A phenylalanine in a loop, close to a leucine and a methionine, marks the site examined here on the archaeal protein GF415_03890. Every structure and outcome below is computed, so each is a forecast of binding and not a measurement.

The target sequence is: MKLKKEEGQDLIKAAREAINYYFEHREIPSLLKGVDLDKYQEPRGVFVTLKLSGQLRGCIGVPLPMFPLGKAVVKSAIGAAFEDYRFPPLSKEEFEEAEIEVSVLSVPEKIEVSSESEYPERIKIGRDGLIVKYGGQTGLLLPQVPVEEGWGTREYLEQLCLKAGLPKDAWKRPGAVIEAFQAQIFEERK

The starting binder is: RDYLEEFKEEGKSLFKEVKRRYKDGEELLDEFREIFQRFADNNDDEDYLFEFEVYFFQLQRLLRQ

The two are predicted to dock like this:
């Protein structure tokens, strides 16, 4: 992962400033006072997570590296606060107590194997997020998920398939594509 | 690698599945239809592309639960 700790804190600051701007203006800011977004022009996948007292309050992002990282953080932060369908829009009171997490994703890379039996050995729990693609279906799991669930690599692959709406064994089938990526997670105030 | 073209094809496939599972008039389906149409009409606009990607993953989350 390529970002320094200071850059991760910049992105967290950008997320917080973006949400505050939206409270005041009901617009997505193009410029921030506290962070120079031009420093973060490289296209990257990113997720912004809001937590209240350690509990999920919103999580929105874009996993594919199609947008400049800085702009994607700003938009994802506002999305996590106000447009996550699982939650009502964030209140100002909640915002004052919320903690922000920014997860910056690497560009996904296909796991090249000679046989499907090689996948479990090519995947590392705690390091790798995964994408499965098969039959027009896609699923994604972030690298922390199998750690939090206590899964080994085979169960990780099975759950990834289920996430995509596929049978548990779809990762073994000809034509299945498994991609790996890594996340660098930055937390506000740790 | 052309992530935009790949994403457009996945979106079309997802939209067909939504139409098979849900009846016309459900608010979420109508919202998805409108967002997809704006994306199709404005696929060179980063703001619409971003909104579509965010909505796409939220809808996938709903459909696969």
């Amino acid at each position: 992962m390529k970002l320094k700790k200071e850059e991760g804190q910049d992105l967290i600051k950008a997320a917080r400033e973006a949400i505050n701007y939206y409270f005041e203006h009901r617009e997505i800011p193009s410029l921030l006072k506290g962070v120079d977004l031009d420093k973060y022009q490289e296209p990257r996948g990113v997720f912004v997570t809001l937590k209240l007292s350690g509990q999920l309050r919103g999580c929105i992002g874009v996993p594919l590296p199609m947008f400049p990282l800085g702009k994607a953080v700003v938009k994802s932060a506002i999305g996590a606060a106000f447009e996550d369908y699982r939650f009502p829009p964030l209140s100002k009171e909640e915002f004052e107590e919320a903690e922000i997490e920014v997860s910056v994703l690497s560009v996904p890379e296909k796991i090249e194997v000679s046989s499907e039996s090689e996948y479990p050995e090519r995947i590392k729990i705690g390091r790798d997020g995964l994408i499965v693609k098969y039959g027009g279906q896609t699923g994604l799991l972030l690298p922390q998920v199998p750690v939090e669930e206590g899964w080994g690599t085979r169960e990780y692959l099975e759950q990834l398939c289920l996430k995509a709406g596929l049978p548990k064994d779809a990762w073994k089938r000809p034509g299945a594509v498994i991609e790996a990526f890594q996340a660098q997670i930055f937390e506000e105030r740790k | 690698r052309d992530y935009l073209e790949e994403f457009k094809e996945e979106g079309k496939s997802l939209f067909k599945e939504v139409k098979r599972r849900y009846k016309d008039g459900e608010e979420l389906l109508d919202e998805f239809r409108e967002i997809f149409q704006r994306f199709a009409d404005n696929n060179d606009d980063e703001d619409y592309l971003f909104e579509f990607e965010v909505y796409f993953f939220q809808l996938q989350r709903l459909l696969r639960q």

This helical minibinder rests its third helix against the target's Ile60, Val62 and Phe67. Every swap is made in the binder, and each variant is compared with the baseline, the best design so far.

Swapping glutamate 6 to glutamine and glutamate 46 to leucine probably loosens binding, the model predicts. The glutamates form salt bridges with the target's Lys133 and Lys71, respectively, which neutral side chains cannot do. Lost charge pairing is a plausible cause, but the variant has no reliable pose to confirm it.

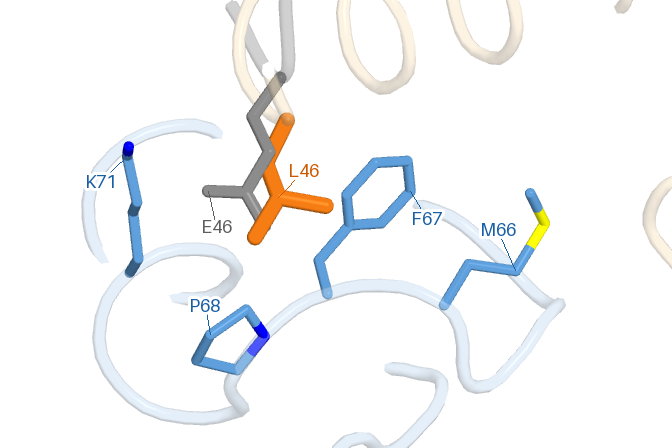
Glutamate 46 to leucine near the target's Phe67 and Lys71, with the old side chain gray, the new one orange and target residues blue. These views use one predicted model apiece and draw its polar contacts as dashes; the discussion ignores those that don't recur across predictions.

With glutamate 9 to serine and serine 13 to glutamate, predicted binding holds. Ser9 gains a hydrogen bond to the backbone of the target's Gly136, while position 13 merely shifts from grazing Gly136 to grazing Gln137. The binder's Glu46 loses its salt bridge, perhaps offsetting the gain. The baseline stays.

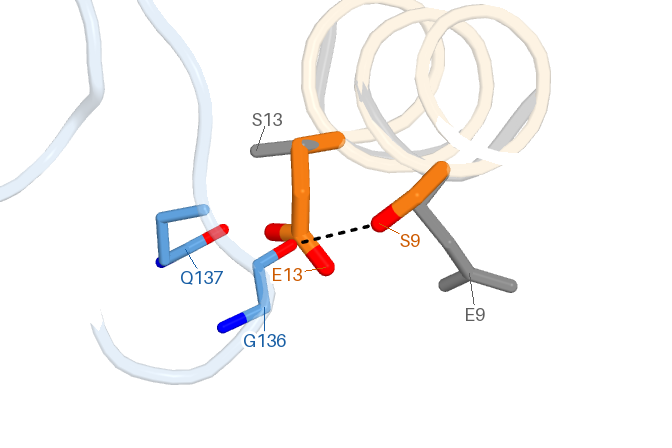
Serine 13 to glutamate and glutamate 9 to serine by the target's Gly136 and Gln137, with the old binder overlaid on the new pose.

The variant combining glutamate 17 to arginine, leucine 49 to phenylalanine, arginine 61 to glutamine and arginine 64 to serine is predicted to perform on a par with the baseline. Arg17 reaches the backbone of the target's Lys163 and Ala164, and positions 49 and 64 keep their partners. However, position 61 gives up its salt bridge to the target's Asp84, and the binder's Gln58 loses its backbone hydrogen bonds. The trade appears even, and none of it is kept.

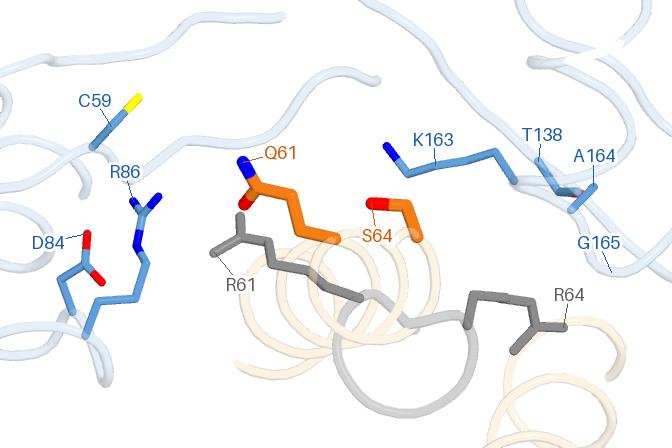
Arginine 61 to glutamine and arginine 64 to serine near the target's Asp84, Arg86 and Lys163.

Phenylalanine 50 to leucine, with arginine 61 to tyrosine, gives a binder expected to be looser. The Phe50 ring lies among the target's Val62, Phe67, Ala72 and Lys75, a space leucine may fill less well, and tyrosine cannot pair its way to Asp84 by charge. The model cannot place this variant with confidence, so either swap could be responsible.

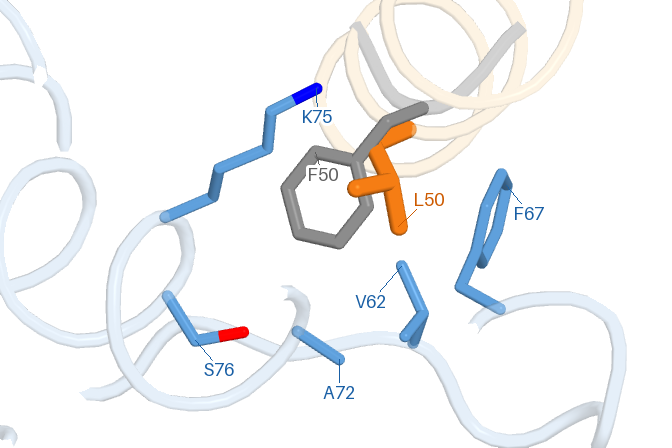
Phenylalanine 50 to leucine among the target's Val62, Phe67, Ala72 and Lys75, overlaid on the earlier pose.

When the swaps are glutamate 10 to lysine, glutamate 31 to aspartate, glutamate 53 to aspartate and glutamine 58 to arginine, predicted binding worsens. The first two positions scarcely meet the target. Glu53 and Gln58 hydrogen-bond to its backbone, at Leu64 and at Glu83 and Tyr85 respectively. Such bonds are sensitive to side-chain length, though no dependable pose shows what happens to them.

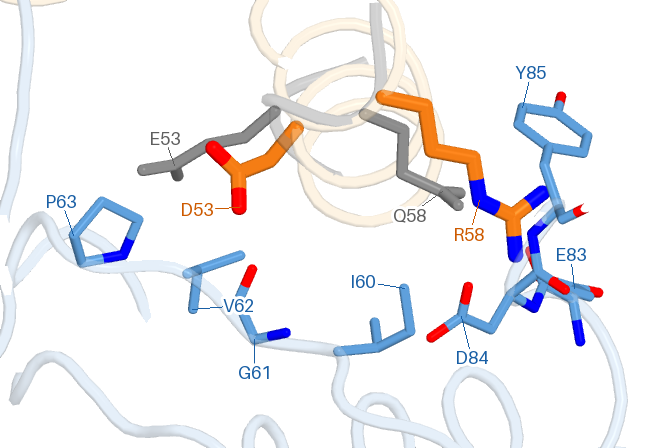
Glutamate 53 to aspartate and glutamine 58 to arginine near the target's Val62, Glu83 and Tyr85, overlaid on the earlier pose.

The form carrying glutamate 6 to leucine and arginine 61 to lysine performs worse than the baseline in the model. Leucine forfeits the salt bridge to the target's Lys133, while lysine keeps arginine's charge but has less reach toward Asp84. The pose is uncertain, so both explanations are tentative.

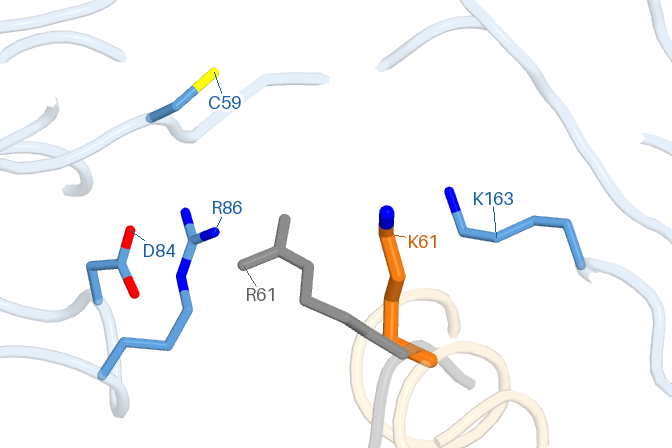
Arginine 61 to lysine near the target's Asp84 and Arg86, overlaid on the earlier pose.

Arginine 1 to tyrosine, glutamate 10 to glutamine, phenylalanine 56 to histidine and arginine 64 to tyrosine together leave predicted binding probably indistinguishable from the baseline. Arg1 pairs with the target's Glu179 but also sits near the like-charged Lys133, and Arg64 leans on Lys163. Positions 10 and 56 have little or no contact. With no trustworthy pose, this is weak evidence of tolerance, and the swaps are dropped.

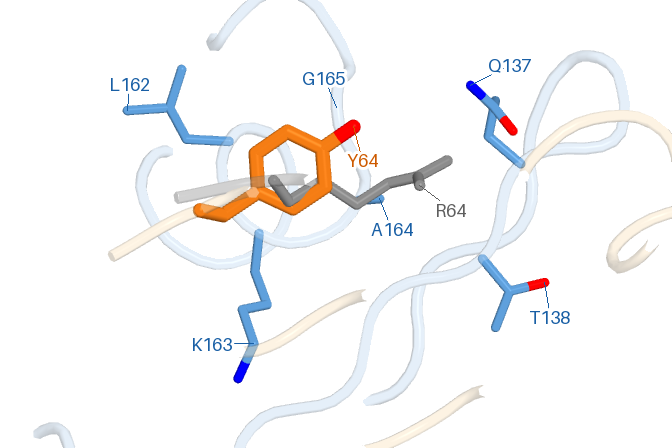
Arginine 64 to tyrosine near the target's Lys163 and Ala164.

After tyrosine 3 to leucine, aspartate 47 to glutamate, leucine 49 to serine and arginine 64 to leucine, computed binding weakens. In the baseline, Tyr3 and Leu49 cover the target's nonpolar loop from Leu64 to Phe67, Asp47 pairs with Lys71 and Lys75, and Arg64 touches Lys163. Reduced cover of the loop may matter, but the variant's placement is too uncertain to say.

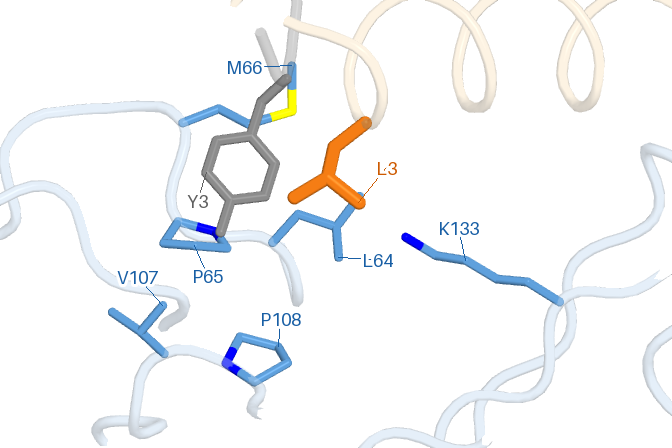
Tyrosine 3 to leucine beside the target's Leu64, Pro65 and Met66.

The variant with glutamate 9 to serine, glutamate 10 to methionine, glutamate 53 to serine and phenylalanine 57 to glycine is predicted to outperform the baseline, and replaces it. Where Glu10 only brushed the target's Thr138, Met10 lies against Leu64, Thr138, Gly139 and Leu140, a surface suited to a flexible, nonpolar chain. Ser9 hydrogen-bonds to the backbone of the target's Gly136 and Thr138. Ser53 keeps contact with Val62 but loses the bond to Leu64, and the binder's Arg61 parts from Asp84. Position 57 has no steady partner either way, although smaller residues at 53 and 57 may let the binder settle closer.

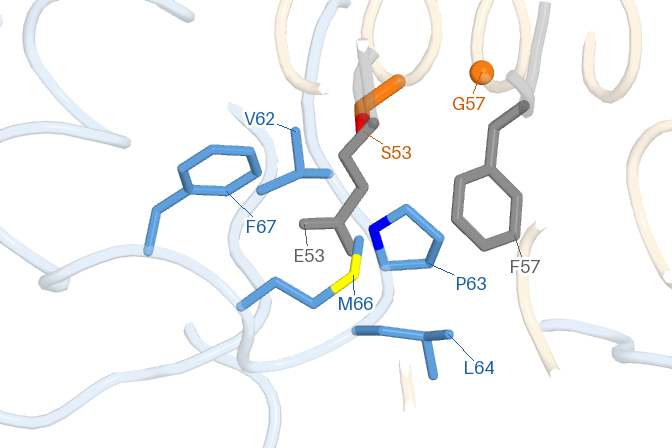
Glutamate 53 to serine and phenylalanine 57 to glycine near the target's Val62, Pro63 and Leu64.

Lysine 8 to isoleucine, serine 13 to glutamate, leucine 49 to alanine and glutamine 60 to aspartate yield a binder expected to be far tighter, and it becomes the baseline. Asp60 exchanges a hydrogen bond to the backbone of the target's Leu140 for a salt bridge with Lys163. Glu13 trades a bond to the target's Ala164 for one to Gln137, and the binder's Arg64 now pairs with Glu149. Ala49 still touches the target's Phe67, though no longer Met66, and Ile8 makes no lasting contact. The new charge pairs plausibly help, but no swap is isolated. Glu13 also appeared in an earlier, neutral variant, so its value may depend on context.

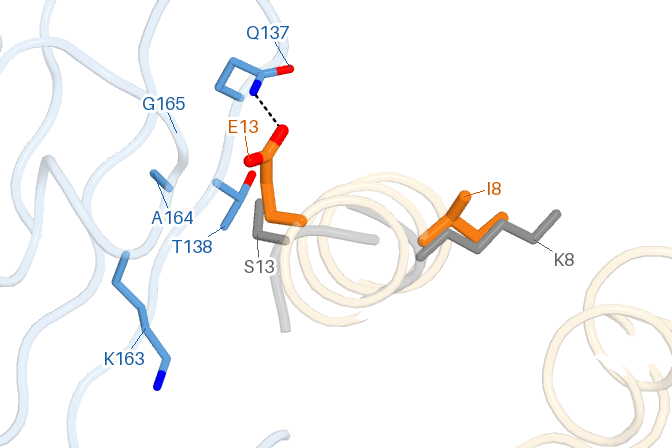
Serine 13 to glutamate and lysine 8 to isoleucine, with the target's Gln137, Ala164 and Gly165.

With tyrosine 3 to phenylalanine, phenylalanine 50 to tyrosine, glutamine 58 to tyrosine and arginine 61 to lysine, predicted binding worsens sharply. Tyr50 keeps only Lys75 of its target partners, suggesting that a hydroxyl fits poorly beside Val62, Phe67 and Ala72. Phe3 loses the target's Met66, positions 58 and 61 lose their hydrogen bonds to its backbone, and the binder's Arg64 leaves Glu149. Even conservative swaps can disturb a close fit.

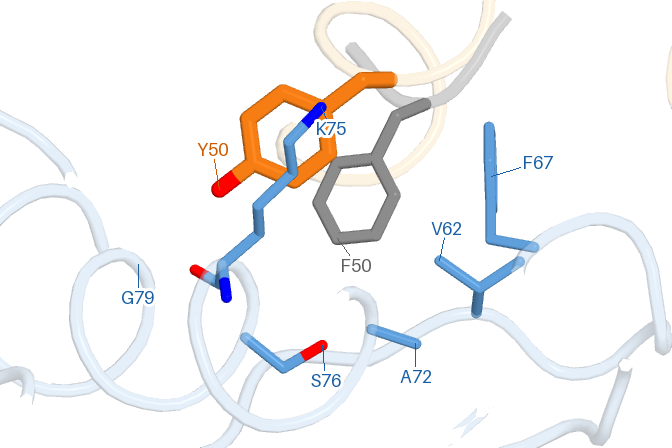
Phenylalanine 50 to tyrosine among the target's Val62, Phe67, Ala72 and Lys75.

The form with methionine 10 to tyrosine and arginine 61 to glutamate falls far below the baseline in the model. Tyr10 keeps the target's Leu140 but leaves Thr138 for Lys163. Glu61 turns a like-charge encounter with the target's Arg86 into a salt bridge, yet loses the bond to the Cys59 backbone. The binder's Gln58 also loses its bond to Tyr85, and Arg64 its bridge to Glu149. One attractive charge pair evidently does not repay these losses.

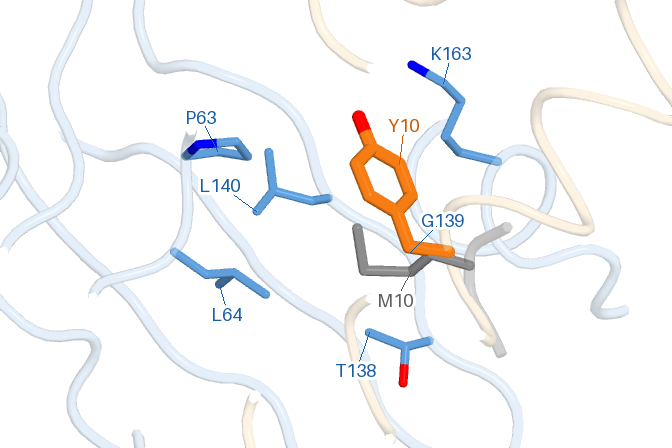
Methionine 10 to tyrosine near the target's Thr138, Leu140 and Lys163.

Phenylalanine 7 to isoleucine and glycine 57 to serine give probably tighter binding in the model, and both are carried forward. Ile7 touches the target's Leu64 and Met66 as the ring did, while Ser57 reaches Phe47, which glycine did not. The binder's Met10 regains Gly139, and Glu6 moves clear of the like-charged Glu179. A snugger fit may explain the gain, and serine also suits a helix better than glycine does.

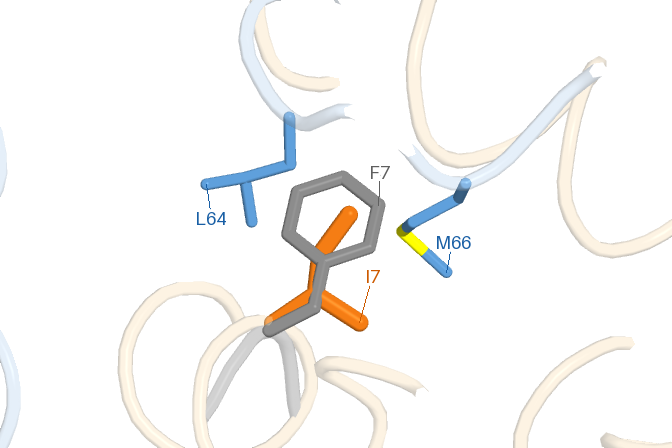
Phenylalanine 7 to isoleucine beside the target's Leu64 and Met66.

For glutamate 6 to aspartate with lysine 12 to glutamate, predicted binding holds steady. The shorter acid keeps the salt bridge to the target's Lys133 and adds a hydrogen bond to Thr138, while position 12 has no regular partner. Charge seems to matter more than length at position 6. The baseline is unchanged.

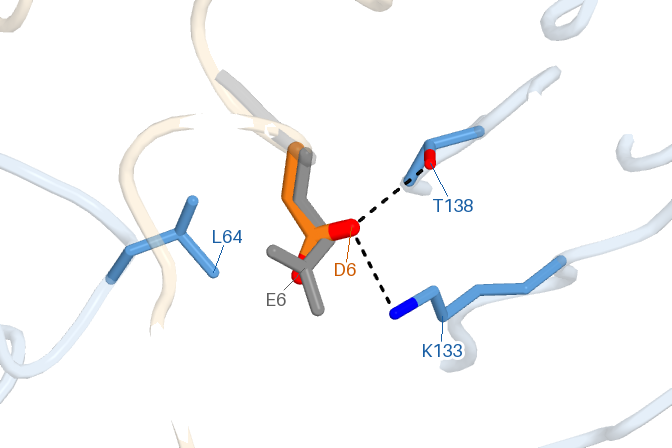
Glutamate 6 to aspartate by the target's Lys133 and Thr138.

The variant with isoleucine 7 to lysine, valine 54 to lysine, aspartate 60 to glutamate and arginine 61 to alanine is predicted to perform far worse. The lysines put charge where Ile7 meets the target's Leu64 and Met66 and where Val54 meets Ile60. Glu60 lengthens the partner of the target's Lys163, and Ala61 cannot reach Cys59. Charge on nonpolar surfaces is a likely penalty, though no convincing pose emerges.

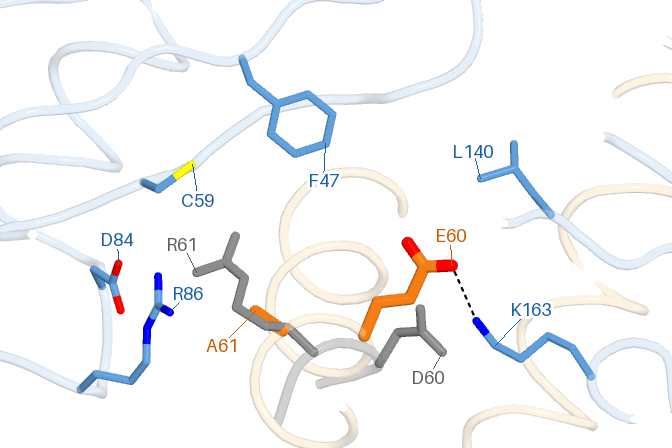
Arginine 61 to alanine and aspartate 60 to glutamate near the target's Cys59, Arg86 and Lys163.

The best design is the baseline that acquired Ile7 and Ser57. Its interface is modelled with confidence, and it is predicted to bind far better than the start.

Its sequence is: RDYLEEIISMGKELFKEVKRRYKDGEELLDEFREIFQRFADNNDDEDYAFEFSVYFSQLDRLLRQ

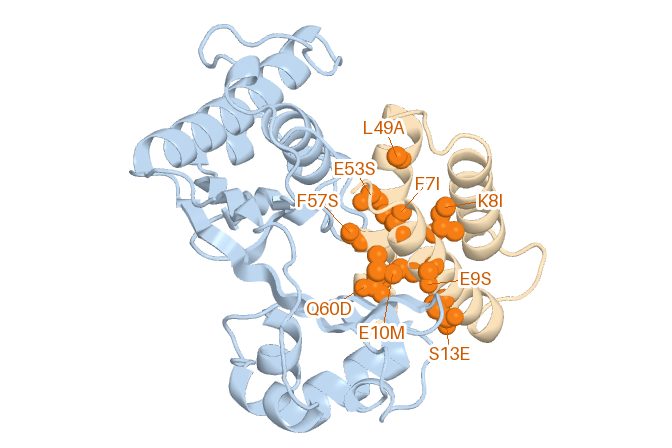
The final complex, with the target pale blue, the binder pale orange and side chains that differ from the start as orange spheres.

Because the swaps came in groups, the lessons for single positions are inferences. The predictions favor a nonpolar core, with the binder's Phe50 against the target's Val62 and Phe67, Val54 on Ile60, Tyr3 and Ile7 on the loop around Leu64, and Met10 on Thr138 to Leu140. Small residues suit binder positions 49, 53 and 57. Around the core, the favored design has acids at 6, 47 and 60 facing the target's Lys133, Lys75 and Lys163, and Arg64 facing Glu148 and Glu149. The binder's Ser9, Gln58 and Arg61 hydrogen-bond to the target's backbone, and Glu13 to Gln137. The predictions argue against charge at 7 or 54, tyrosine at 10 or 50, a neutral residue at 6, and most replacements of Gln58 or Arg61.